# Side-chain changes in a minibinder against a KaiB domain-containing protein

The binder covered a surface of loops, a short strand and neighbouring helices on a KaiB domain-containing protein from Nitrobacteraceae.

Target sequence: MQGEASVAELVLRLYIAGNSAGSRRAEQNLHDLRALLDNQAWRIEIIDVMRRPELAEQAGIIATPTLSCEHSGRPRRIVGDLSDKKRVLEFLGIETGDDP

Starting design, 81 residues: MIEISIENNKLRLKVDGEEIEFTSKGSSIKRIRILKITDRFLTFEAEDKDGDVEEYVVLLKKGSTVKLFSEDEDVTINKEQ

Structure prediction before any mutation:
């Protein structure tokens, strides 16, 4: 009974396109969301599709910025700069409004 | 084939017949502006009725065709090859 279960991490991949305005906003908004959540174990990977387009193609990512999440039992994606934090939290399956 | 349109005040993006769902904003989109087109990337922005602008980059496969559909909204193209 090792700590293997402690890695029930929420794996988030943020696909960005270089330093585009949308990419910078998405990165910042994701960082802000992580800081708000008193963190479960999150793994955040940033993938720049201008540098590694093959990774986006292999994952089926067509547009950026896109946040990919596997916590909800299936890979799900949300496209946009993640500015609507409530919608992003709902996408992640994280309850909002329970804590003032 | 990549199709970008505004339908019912919502941004729609279809790639090879598959529609991409935008779920970060439920905004009413009034304008699409194409910022840049290269052989690998299409950069565009969508402006909602409140003036908020969101920028997207679409990955193009070699030989991709891009079609823009504008019914009641302005579509501005700034082409750079």
């Amino acid at each position: 009974m090792q700590g293997e279960a402690s890695v029930a991490e929420l794996v988030l991949r943020l696909y960005i396109a270089g330093n585009s305005a949308g990419s910078r906003r998405a990165e910042q908004n994701l960082h802000d969301l992580r800081a708000l959540l008193d963190n479960q174990a999150w793994r955040i990977e940033i993938i720049d599709v201008m540098r590694r387009p093959e990774l986006a193609e292999q994952a089926g990512i067509i547009a950026t910025p896109t946040l990919s999440c596997e916590h909800s039992g299936r890979p799900r994606r949300i496209v946009g700069d993640l500015s609507d934090k409530k919608r992003v939290l709902e996408f992640l399956g994280i309850e909002t409004g329970d804590d003032p | 084939m990549i199709e970008i349109s505004i339908e019912n005040n919502k941004l729609r993006l279809k790639v090879d017949g598959e529609e991409i769902e935008f779920t970060s904003k439920g905004s009413s989109i009034k304008r699409i502006r194409i910022l840049k087109i290269t052989d690998r990337f299409l950069t565009f922005e969508a402006e909602d009725k409140d003036g908020d602008v969101e920028e997207y980059v679409v990955l193009l496969k070699k030989g991709s065709t891009v079609k823009l559909f504008s019914e009641d909204e302005d579509v501005t193209i700034n082409k750079e090859q």

All structures and effects described here were computed, so each verdict reflects a prediction and not a measurement. Each variant was built from and compared with the working design, the best one up to that point. Changes always refer to binder residues.

## F22→L and E54→H

The predicted effect of F22→L with E54→H was positive. Loop residue 22 lay against target V79 either way. On strand 5, E54 had held a negative charge near target D81, whereas histidine hydrogen-bonded to that aspartate. Binder E55 also gained hydrogen bonds to the backbone of target A21 and G22. Relief of repulsion probably helped, although the changes were not separated here. Both were kept.

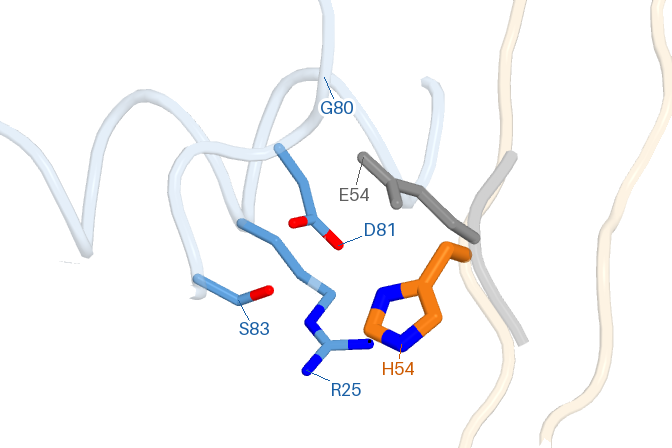
E54→H beside target R25, G80, D81 and S83, with the old side chain gray, the new one orange and target residues blue. Throughout, dashed lines are the polar contacts of just the one model drawn; only those that persist from model to model count as bonds in the text.

## E21→D and E55→R

Combining E21→D with E55→R had a negative predicted effect. The shorter aspartate lost the loop's salt bridge to target R87. Arginine on strand 5 only grazed the target, without glutamate's bonds to the A21 and G22 backbone. Either loss could have been responsible, and neither change was kept.

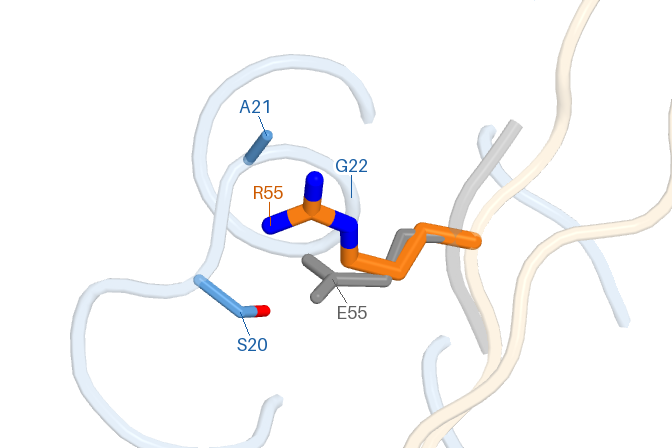
E55→R near target S20, A21 and G22.

## L13→R and V53→L

L13→R with V53→L was neutral in the prediction and was not adopted. Arginine on strand 2 reached target I62, but binder V15 lost its contact there. Position 53 bonded to target R25 through its backbone, which leucine could do as well as valine.

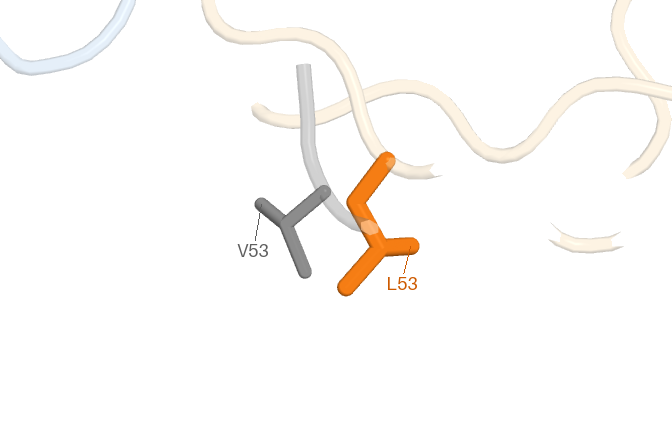
V53→L, with no target residue near enough to be drawn.

## T23→D and V58→F

Pairing T23→D with V58→F made no appreciable predicted difference. Aspartate added hydrogen bonds from the loop to the backbone of target D81, L82 and S83, perhaps offset by its like charge near D81. Phenylalanine on strand 5 settled against target A63. The working design stayed as it was.

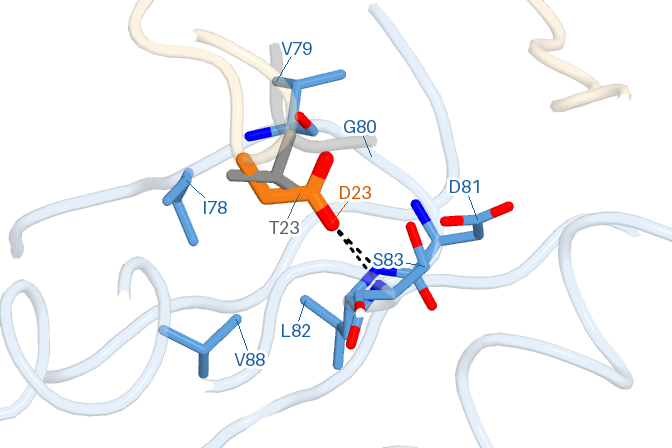
T23→D along target I78 to S83, with V88.

## H54→E and L59→P

For H54→E with L59→P, the predicted effect was negative, and both were dropped. Glutamate restored the like charge beside target D81. Proline, which has no amide hydrogen, lost strand 5's backbone bond to target I62, along with leucine's contact with I61. Both changes plausibly contributed.

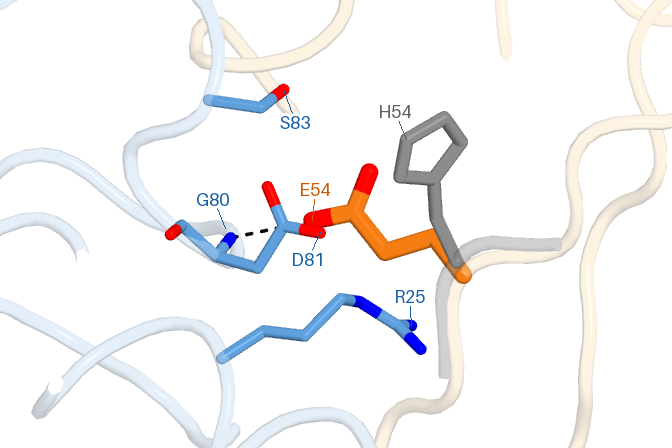
H54→E near target R25, G80, D81 and S83.

## L22→F and K25→Q

The loop changes L22→F and K25→Q gave a neutral prediction and were set aside. Phenylalanine covered target V79 as leucine had. Glutamine gave up lysine's contacts with target S83, at no evident net cost.

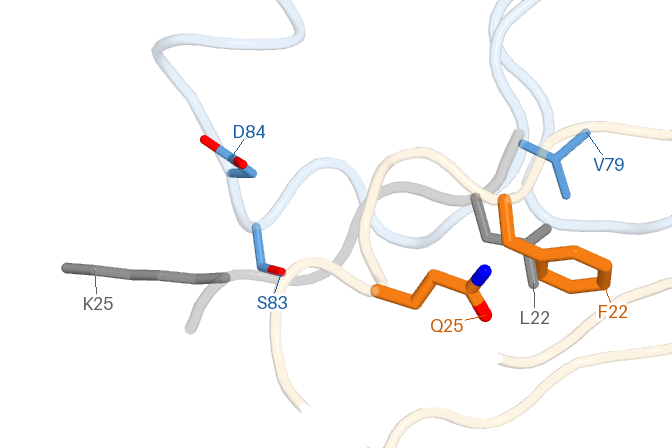
L22→F and K25→Q with target V79, S83 and D84.

## D52→T and E55→V

Together, D52→T and E55→V left the prediction about level. Strand 5 lost the salt bridge from D52 to target R25 and the bonds from E55 to the target backbone, although valine still touched target A21. The contacts did not explain this tolerance. Neither change was retained.

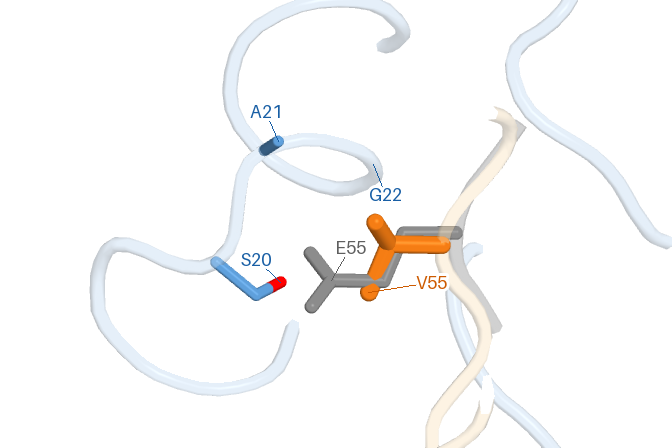
E55→V beside target S20, A21 and G22.

## Y56→F and T65→R

The predicted effect of Y56→F with T65→R was neutral. The ring at 56 met target G80 with or without its hydroxyl, and position 65 on strand 6 made no lasting contact in either form. The pair was not carried forward.

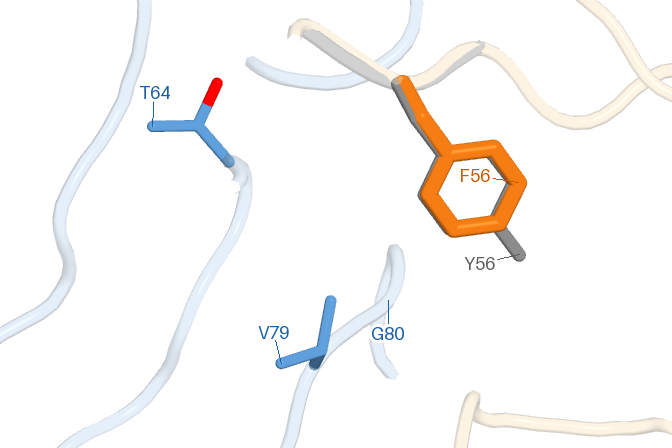
Y56→F near target T64, V79 and G80.

## V57→W

On its own, V57→W had a positive predicted effect. Tryptophan preserved strand 5's backbone bond to target T64 and its contact with A17, and also reached target S20. The larger ring probably covered this loop surface more fully. Elsewhere, binder E21 gained a backbone bond to target V79. W57 entered the working design.

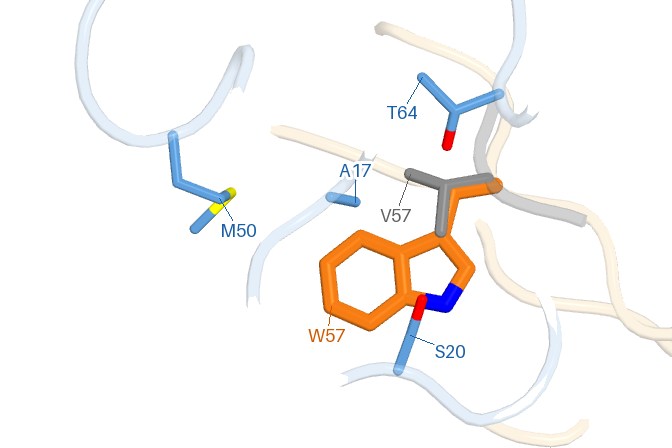
V57→W among target A17, S20, M50 and T64.

## H54→E

H54→E alone was strongly negative in the prediction. Glutamate bonded to the backbone of target D81 instead of its side chain and brought the acids close together, while binder D52 lost its salt bridge to target R25. Charge repulsion was the likely cause, and histidine stayed.

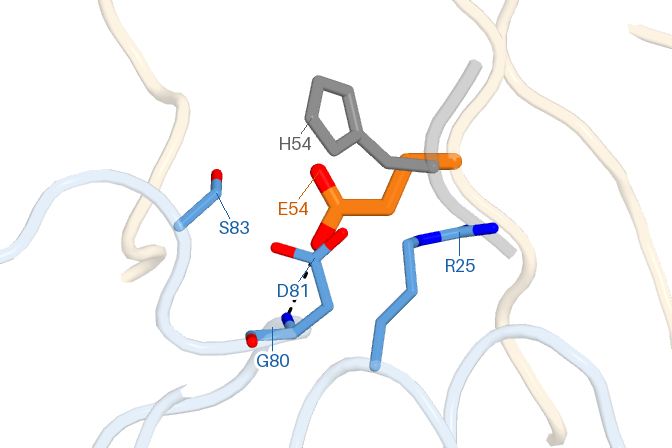
H54→E with target R25, G80, D81 and S83.

## V53→G and Y56→F

Little predicted difference followed from V53→G with Y56→F. Glycine maintained the backbone bond to target R25, and phenylalanine rested on target V79 and G80 as tyrosine had. The removed atoms appeared dispensable here, but the variant was not adopted.

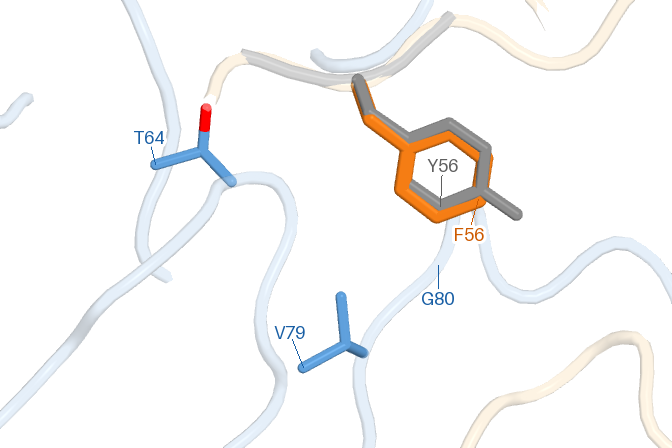
Y56→F beside target T64, V79 and G80.

## T23→W and L59→G

T23→W with L59→G produced a negative predicted effect and was discarded. Tryptophan traded threonine's contacts with target G80 and L82 for R87 and F91. Glycine kept the backbone bond to target I62 but lacked leucine's hydrophobic contacts with V49 and I62. The cost could have come from either site.

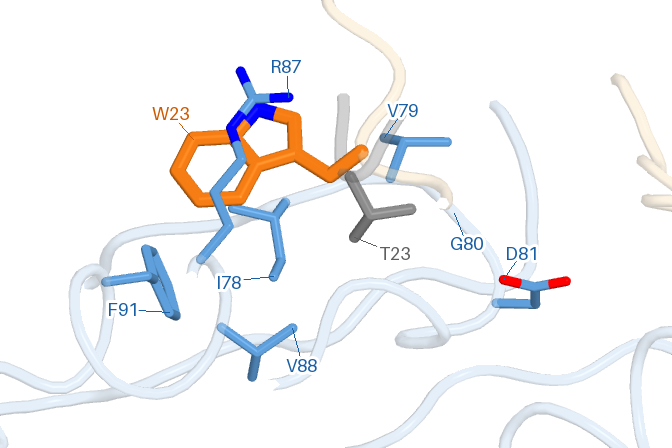
T23→W near target I78 to D81, R87, V88 and F91.

## E55→I

The predicted effect of E55→I was strongly negative. Isoleucine could not reproduce glutamate's hydrogen bonds to the backbone of target A21 and G22, and met target S20 instead. The binder shifted, and its E21 lost contact with target I78 and V79. Since valine had been tolerated in an earlier background, the shift may have mattered beyond the lost bonds alone. E55 remained.

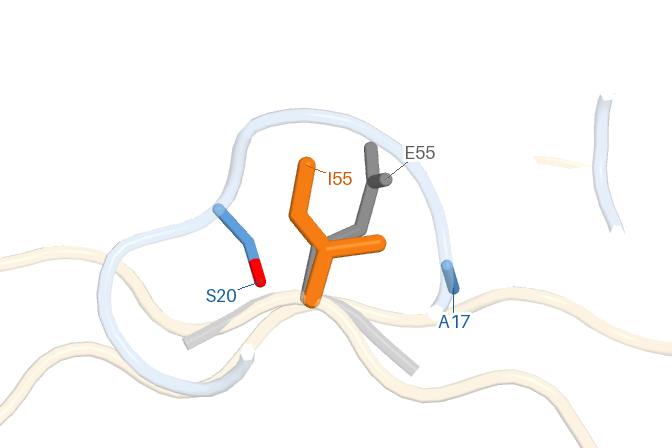
E55→I near target A17 and S20, with the old binder laid onto the new pose.

## N9→G and Y56→F

With N9→G and Y56→F, the predicted effect was negative, so neither was kept. Loop position 9 had no stable target contact before or after, and the ring at 56 still covered target V79 and G80. Binder L13 and T23 lost contacts with target I62 and G80, respectively, but the changed positions offered no direct explanation.

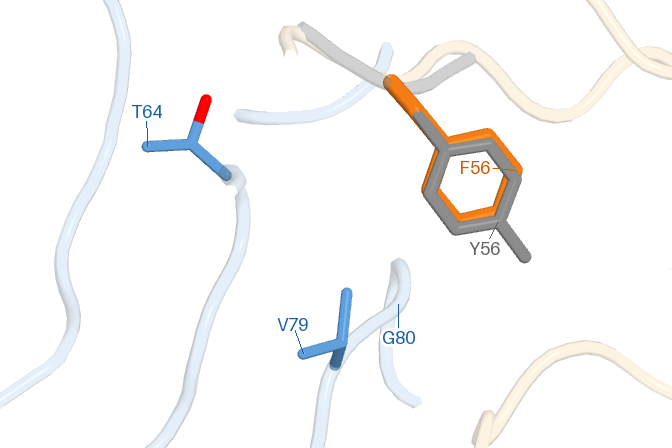
Y56→F with target T64, V79 and G80.

## L35→K and H54→E

L35→K with H54→E had a large negative predicted effect and was rejected. Position 35 on strand 3 engaged the target in neither form. Glutamate again sat beside target D81, with the same contact losses as H54→E alone, which was probably enough to explain the result.

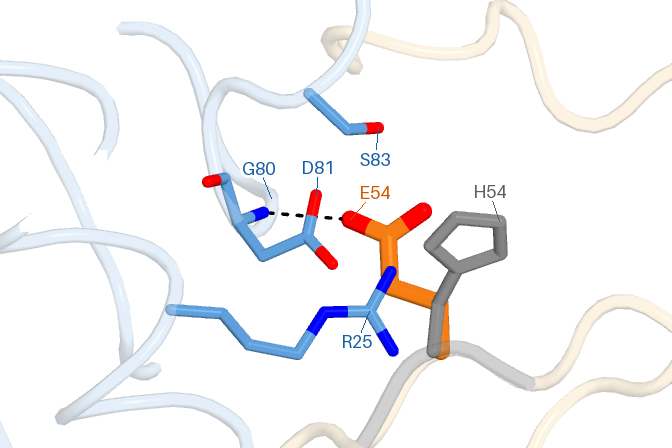
H54→E beside target R25, G80, D81 and S83.

## T23→S and K61→R

For T23→S with K61→R, the predicted effect was positive. Serine kept the backbone pairing with target V79, extended it to S83 and D84, and used its hydroxyl to bond to the backbone of V79, G80 and L82. Losing a methyl group may have let the loop sit closer. In another loop, where lysine had made no persistent contact, arginine bonded to the backbone of target A56 and I61 and lay against E57. Both were kept, their separate contributions unknown.

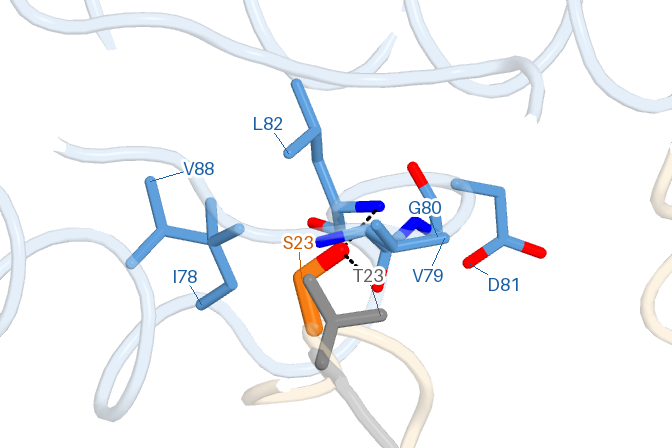
T23→S along target I78 to L82, with V88.

## E21→N

E21→N was predicted to be neutral. Asparagine retained the contact with target I78 and the backbone bond to V79. It added a hydrogen bond to target R87 without evident benefit, and the working design was unchanged.

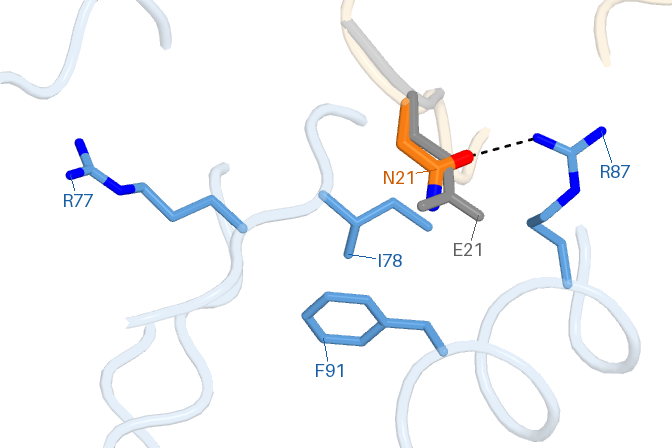
E21→N near target R77, I78, R87 and F91.

## D52→N and E55→M

The pair D52→N and E55→M was strongly negative in the prediction and was dropped. Asparagine lost the salt bridge to target R25, and methionine only brushed the target, without bonding to A21 or G22. Similar losses had been tolerated with D52→T and E55→V, so the replacement side chains or the altered background probably mattered.

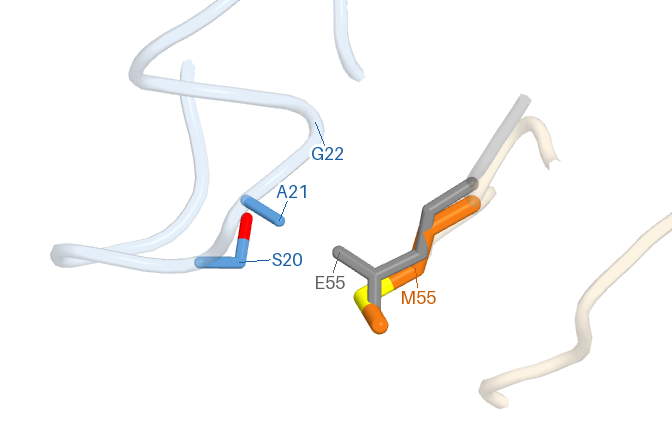
E55→M beside target S20, A21 and G22.

## E21→N and E73→G

Joining E21→N to E73→G gave a positive predicted effect, and both were kept. Asparagine again bonded to target R87, while loop position 73 formed no consistent contact as either residue. Because E21→N alone had been neutral, the gain seemed to require G73, for reasons the contacts did not reveal.

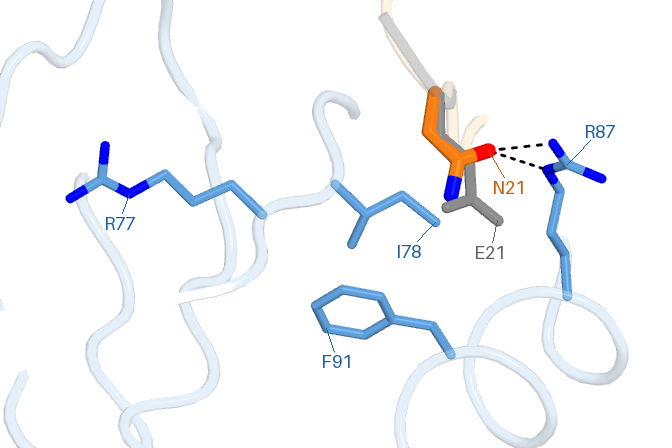
E21→N with target R77, I78, R87 and F91.

## The resulting design and the target's preferences

The best design carried E21→N, F22→L, T23→S, E54→H, V57→W, K61→R and E73→G. Their combined predicted effect was strongly positive relative to the start, and the interface was modelled with confidence.

Final sequence: MIEISIENNKLRLKVDGEEINLSSKGSSIKRIRILKITDRFLTFEAEDKDGDVHEYWVLLRKGSTVKLFSEDGDVTINKEQ

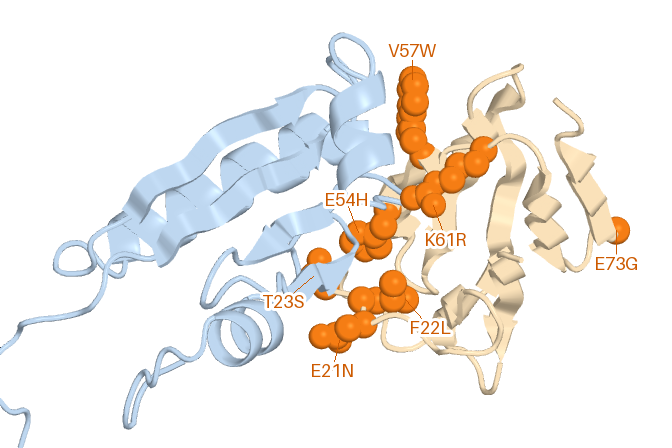
The whole final complex, with the target pale blue, the binder pale orange and side chains that differ from the start as orange spheres.

The predictions favored an interface carried by binder loop 20–25 and strand 5, both paired with the target backbone. In the loop, this meant hydrophobic residues at 20 and 22 over target V79, and a small polar residue at 23 beside target V79 to D84. Serine there was favored jointly with arginine at 61, as asparagine at 21 was with glycine at 73.

Along strand 5, the predictions favored histidine at 54 beside target D81 and tryptophan at 57 over target A17, S20 and M50. An aromatic ring at 56 covered target V79 and G80, and leucine at 59 supplied both packing and a backbone amide to target I62. No variant replacing glutamate at 55, which bonded to the backbone of target A21 and G22, did better.

The clearest things the predictions disfavored were glutamate at 54 and isoleucine at 55. Arginine or methionine at 55, proline or glycine at 59 and tryptophan at 23 also appeared in poorer variants, though only alongside other changes.